A binder to this site has to cover small hydrophobic patches while satisfying the lysines, acidic side chains and exposed backbone around them. The target was a CDGSH-type iron-binding zinc finger protein from Chlorophyta, or possibly one domain of it.

Target sequence: MAMSLRASLARVAAQPARVGRRSVVSVQATGVINPSVKKDLDKVVDTIKADEIEGKKGVFCRCWRSAKFPYCDGKHAAHNKETGDNVGPLIIEKP

Starting nanobody: QVQLVESGGGLVQAGGSLRLSCAASGADDDFFVMTWFRQAPGKEREFVAAVALFDGSTTYLPSVKGRFTISRDNAKNTVYLQMSSLKPEDTAVYYCGGEGLDYSRGGYAKYYWGQGTQVTVSS

Every structure and binding effect described here was computed, not measured. Numbering is sequential along each chain, and all swaps were in the binder.

The first candidate was D30N/V33F/F54Y. Asp30 had formed a salt bridge with target Lys57, Val33 had rested on target Gly74, and Phe54 had covered target Val59, Tyr71 and Cys72. Predicted binding fell sharply. No reliable pose emerged; the lost charge pair or crowding at position 33 may have contributed.

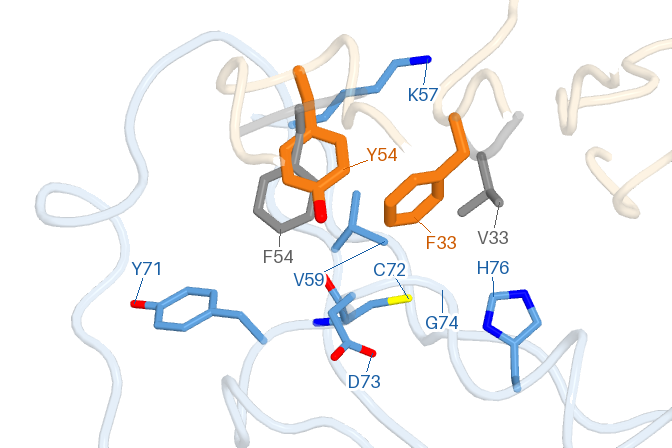
F54Y and V33F near target Val59, Cys72 and Gly74, with old side chains gray, new ones orange and target residues blue. Each close-up shows one of several predicted models, with close polar atoms joined by dashes; some don't hold up in repeat predictions, and the text doesn't count them.

F54A/D55K/L101M replaced that same ring, along with Asp55, which grazed target Cys72, and Leu101, which lay against target Ile91. Modelled recognition was far poorer. The binder could not be placed with confidence, perhaps because alanine left the target's Val59 patch uncovered.

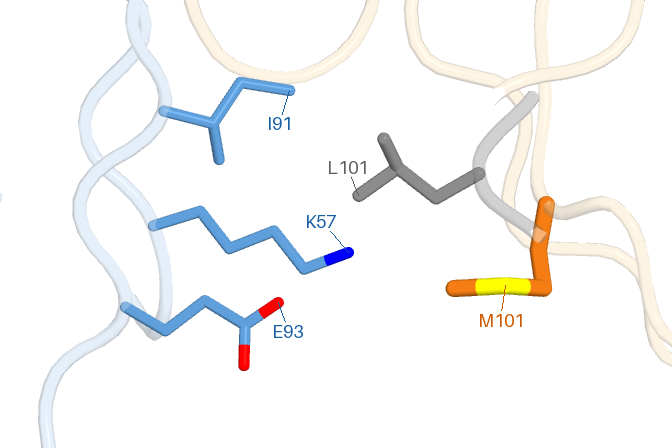
L101M laid onto the earlier pose, near target Lys57, Ile91 and Glu93.

In A52M/F54Y/Y111P, Phe54 changed alongside Ala52, which touched target Asp73, and Tyr111, which had no steady partner. Predicted recognition improved, making this the running best. Met52 stretched across target Cys72, Asp73 and Gly74, while Tyr54 hydrogen-bonded to the target backbone at Val59 and Cys72. Pro111 stayed clear, so a fuller CDR2 fit seemed the likeliest explanation.

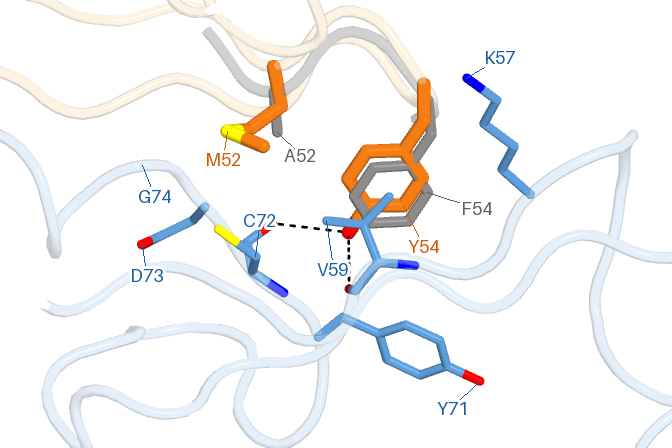
F54Y and A52M near target Val59, Cys72, Asp73 and Gly74.

F32L/Y54V/T59V altered the new tyrosine and two other contacts: Phe32 lay on target Pro89 and Ile91, and Thr59 hydrogen-bonded to both the side chain and backbone of target Asp73. Against the running best, computed binding was much weaker. Leu32 missed target Ile91, and both valines packed without the former hydrogen bonds. Valine has threonine's shape but no hydroxyl, so lost polar pairing probably compounded the loss of two rings.

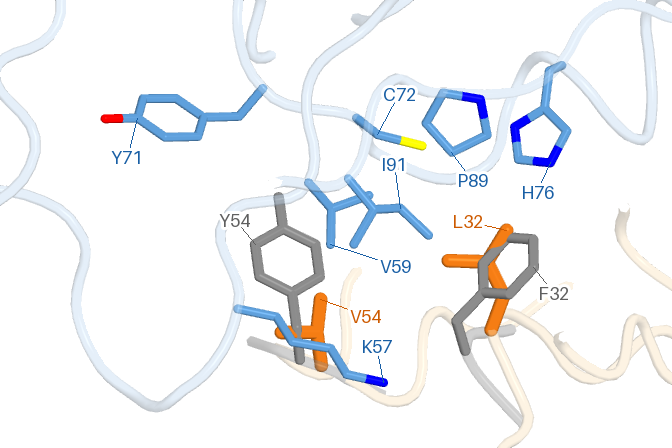
F32L and Y54V near target Val59, Pro89 and Ile91.

F32L/T59D/Y103N revisited Phe32 and Thr59 and also replaced Tyr103, a hydrogen-bond partner of target Glu93. It was predicted to be a far poorer binder. There was no dependable pose, though a carboxylate facing target Asp73 would plausibly be repelled.

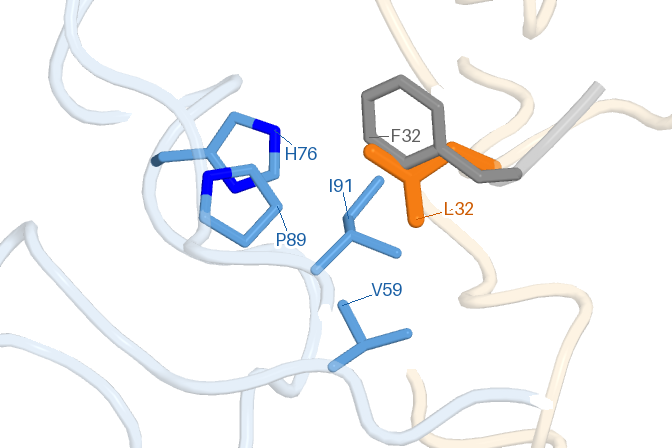
F32L near target Pro89 and Ile91.

Next came T35S/D55A/S57N. Thr35 had brushed target Ala77, while Asp55 and Ser57 held target Lys68 by a salt bridge and a hydrogen bond, respectively. Expected binding was greatly reduced. The nanobody adopted a different pose, with none of the new residues steadily engaged. Releasing that lysine may have mattered, but the contacts did not establish why it moved.

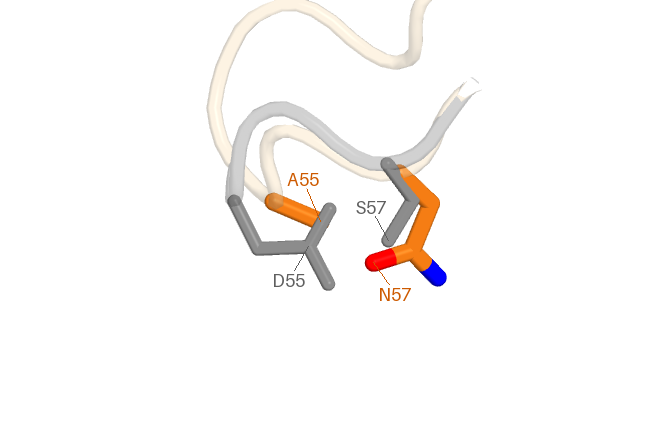
S57N and D55A, with the old binder laid onto the new pose and no target residue near enough to draw.

F32Y/S57A/Y108N changed the ring on target Pro89 and Ile91, the serine bonded to target Lys68, and the unengaged Tyr108. Modelled recognition was better, and all three swaps were carried forward. Tyr32 kept both partners, Ala57 nestled against target Lys68 and Asp73, and Asn108 remained free. The serine's hydrogen bond therefore looked dispensable, although the contacts did not explain the gain.

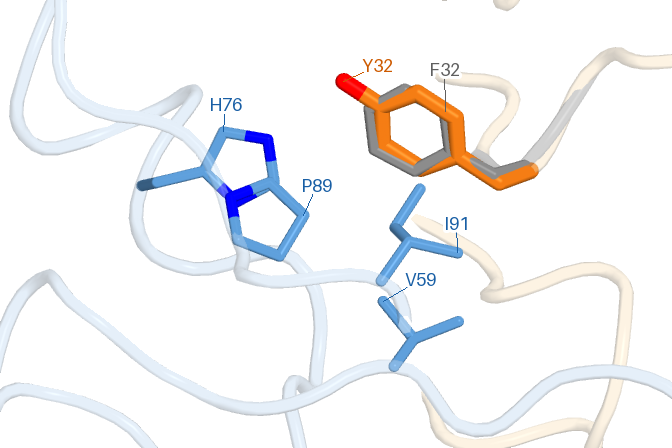
F32Y near target Pro89 and Ile91, with the old binder laid onto the new pose.

Before M52S/Y54F/L101F, Met52 spanned target Val59, Cys72 and Asp73, Tyr54 now hydrogen-bonded to target Lys57, and Leu101 still met target Ile91. Predicted recognition was far poorer than in the running best. The phenylalanines retained hydrophobic contacts, but the hydrogen bond vanished and Ser52 only skimmed target Cys72, suggesting an underfilled CDR2 interface.

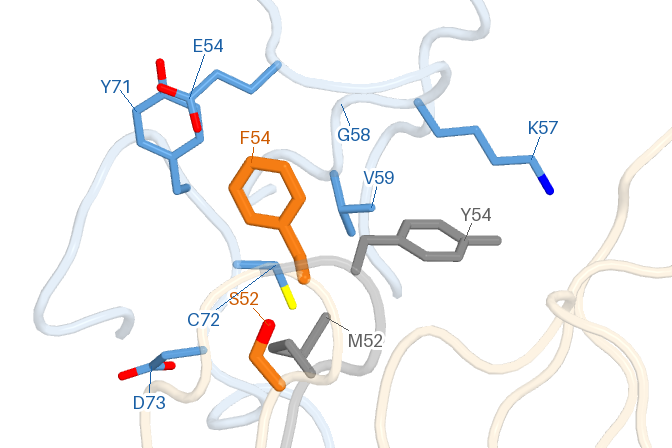
Y54F and M52S near target Lys57, Val59, Cys72 and Asp73.

Y32P/D55V/A57P replaced Tyr32 on the target's Pro89 and Ile91, Asp55 at the fringe of its Lys68, and Ala57 against its Lys68 and Asp73. Computed binding was much weaker. Pro57 preserved alanine's contacts, but Pro32 lost target Pro89, and Met52 and Tyr54 left target Val59. Binder Asp29 gained a salt bridge to target Lys57 while approaching the like-charged target Glu93. The prolines may have distorted the loops.

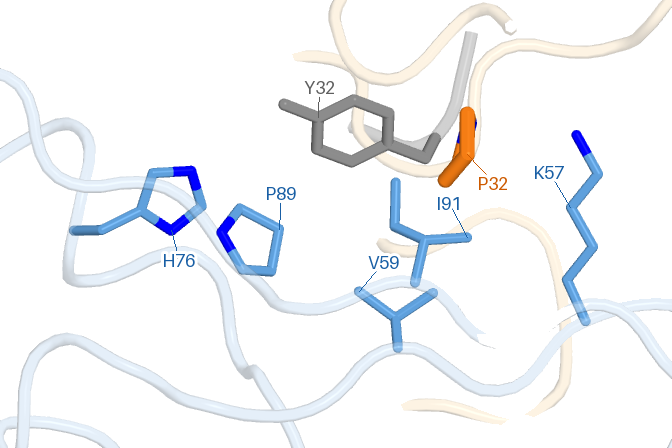
Y32P near target Val59, Pro89 and Ile91.

Y32T/T59S/E99P/L101P involved all three CDRs: Tyr32 and Leu101 had shared target Ile91, while Thr59 and Glu99 hydrogen-bonded to target Asp73 and His76, respectively. The prediction was a far poorer binder, without a trustworthy pose. Removing a ring while constraining CDR3 with prolines probably disturbed several anchors together.

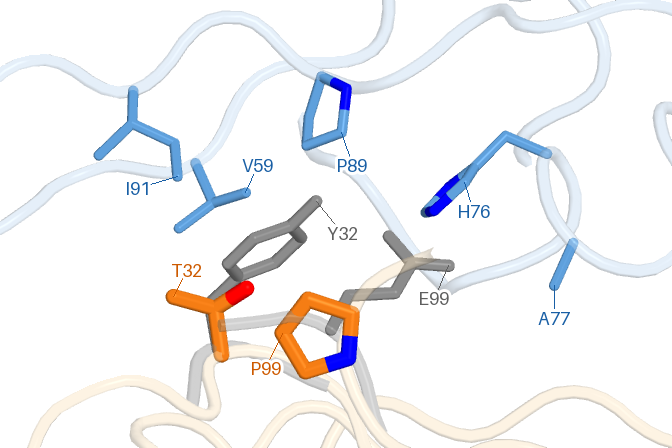
Y32T and E99P laid onto the earlier pose, near target His76, Pro89 and Ile91.

Y32F/Y54F/D55G took the hydroxyls from Tyr32, over target Pro89 and Ile91, and Tyr54, bonded to target Lys57, and removed the aspartate near target Lys68. Predicted binding was reduced. Both rings kept their packing, but the hydrogen bond was gone and Gly55 had no lasting contact. One or both hydroxyls may have been useful beside the target's polar groups.

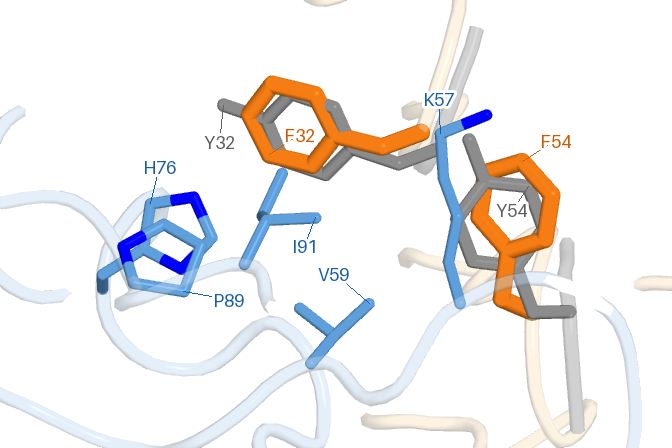
Y32F and Y54F near target Lys57, Val59, Pro89 and Ile91.

Of the residues replaced in D28T/F31L/D55G/K110I, Asp55 lightly touched target Lys68 and the others had no steady partner. Modelled recognition was better, and this became the running best. No new residue engaged the target, and Tyr54 lost its hydrogen bond to target Lys57, so the contacts left the gain unexplained. Since glycine was tolerated here, the preceding loss more likely reflected the tyrosine swaps, though not necessarily that particular bond.

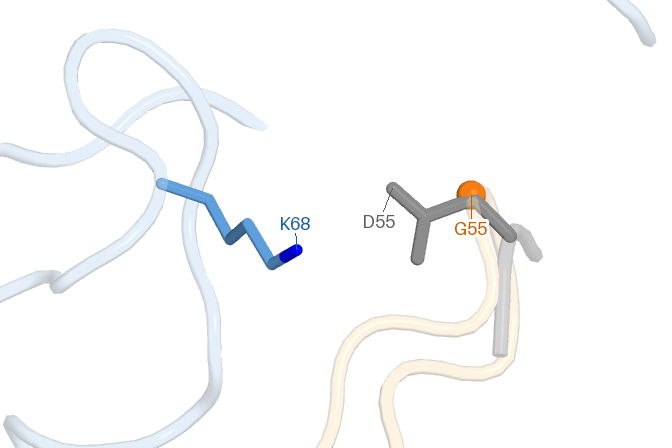
D55G near target Lys68.

D29V/A50T/T58P changed glancing contacts: Asp29 by target Lys56 and Lys57, Ala50 by target Asp73 and Gly74, and Thr58 by the same aspartate. Predicted recognition dropped far below that of the running best. No convincing pose remained; a branched residue at 50 or proline at 58 could have displaced CDR2.

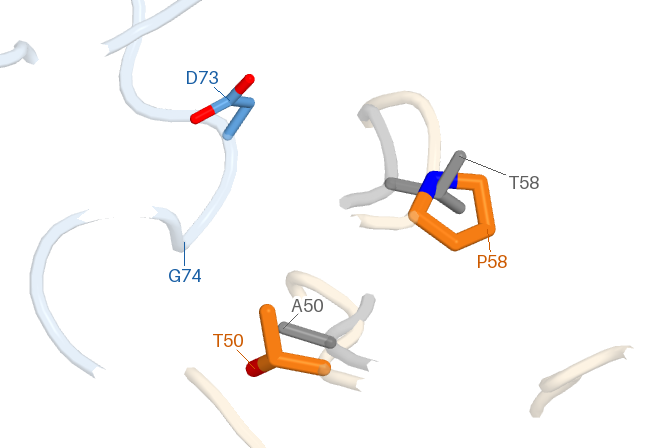
A50T and T58P near target Asp73 and Gly74.

Y32W/T59Y/E99N/L101Y returned to the pair on target Ile91 and the hydrogen-bond partners of target Asp73 and His76. Computed binding was far weaker. The pose was uncertain, but three larger aromatics may have crowded the interface, and asparagine may have fallen short of the histidine.

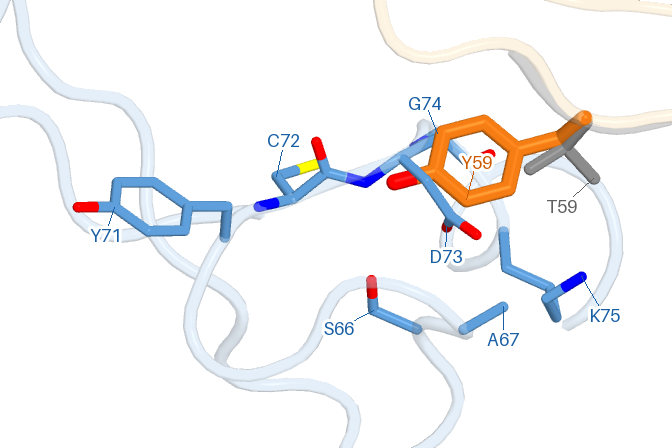
T59Y laid onto the earlier pose, near target Asp73, Gly74 and Lys75.

V33E/M52N/A57S replaced the now unengaged Val33, Met52 across target Val59, Cys72 and Asp73, and Ala57 on that aspartate. It was expected to be a much poorer binder, and could not be reliably positioned. As with serine, a short polar residue at 52 probably could not supply methionine's packing, though the added charge might also have hurt.

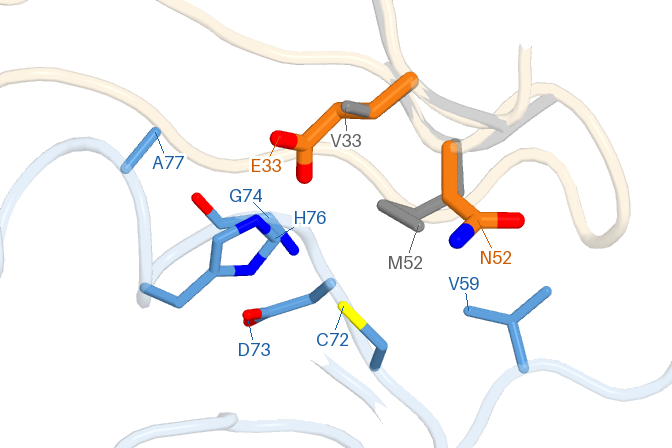
M52N and V33E laid onto the earlier pose, near target Val59, Cys72, Asp73 and His76.

M52W/A57H/E99L enlarged two residues resting on target Asp73 and replaced the glutamate bonded to target His76. Predicted binding fell steeply, with no settled pose. The rings may have been too bulky, and leucine's side chain could not accept a hydrogen bond.

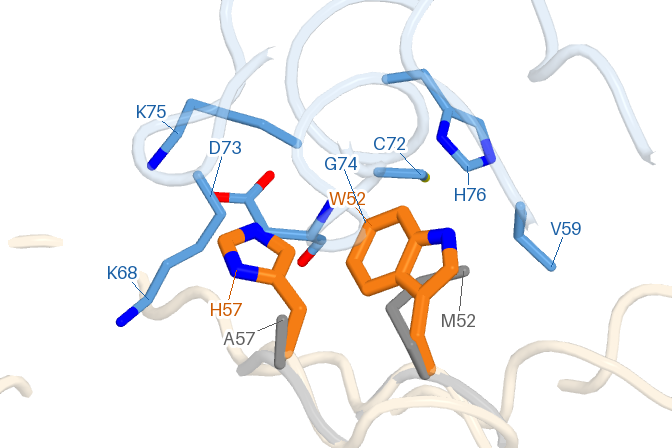
M52W and A57H laid onto the earlier pose, near target Lys68, Cys72 and Asp73.

The best design overall combined A52M/F54Y/Y111P, F32Y/S57A/Y108N and D28T/F31L/D55G/K110I. It had a confidently modelled interface and was predicted to bind far better than the starting nanobody.

Final sequence: QVQLVESGGGLVQAGGSLRLSCAASGATDDLYVMTWFRQAPGKEREFVAAVMLYGGATTYLPSVKGRFTISRDNAKNTVYLQMSSLKPEDTAVYYCGGEGLDYSRGGNAIPYWGQGTQVTVSS

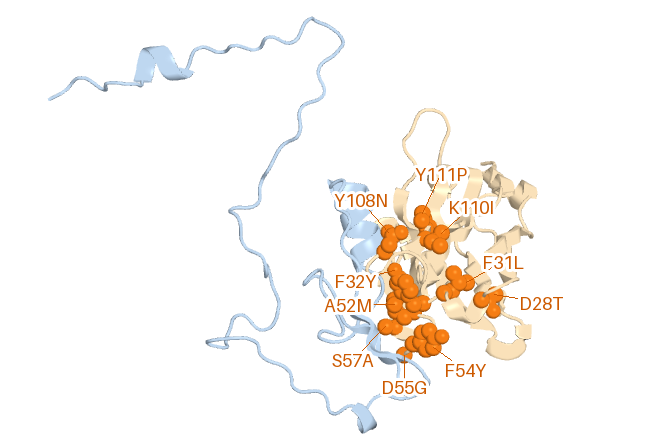
The final complex, with the target pale blue, the binder pale orange and side chains differing from the start as orange spheres.

Because swaps always came in groups, preferences at single positions remained inferences. The predictions favored Tyr32 over target Pro89 and Ile91, with Leu101 sharing that isoleucine, and flexible Met52 beside Tyr54 around target Val59. They favored small Ala57 against target Asp73, and keeping three hydrogen-bonding residues: Thr59 for target Asp73, Glu99 for target His76 and Tyr103 for target Glu93. Framework Phe37 and Phe47, never varied, covered the target helix at Ala77, Ala78 and Lys81. The predictions disfavored candidates that removed the rings at 32 or 54, put short polar residues or tryptophan at 52, replaced those hydrogen-bonding residues, or introduced proline within the contacting stretches of the loops.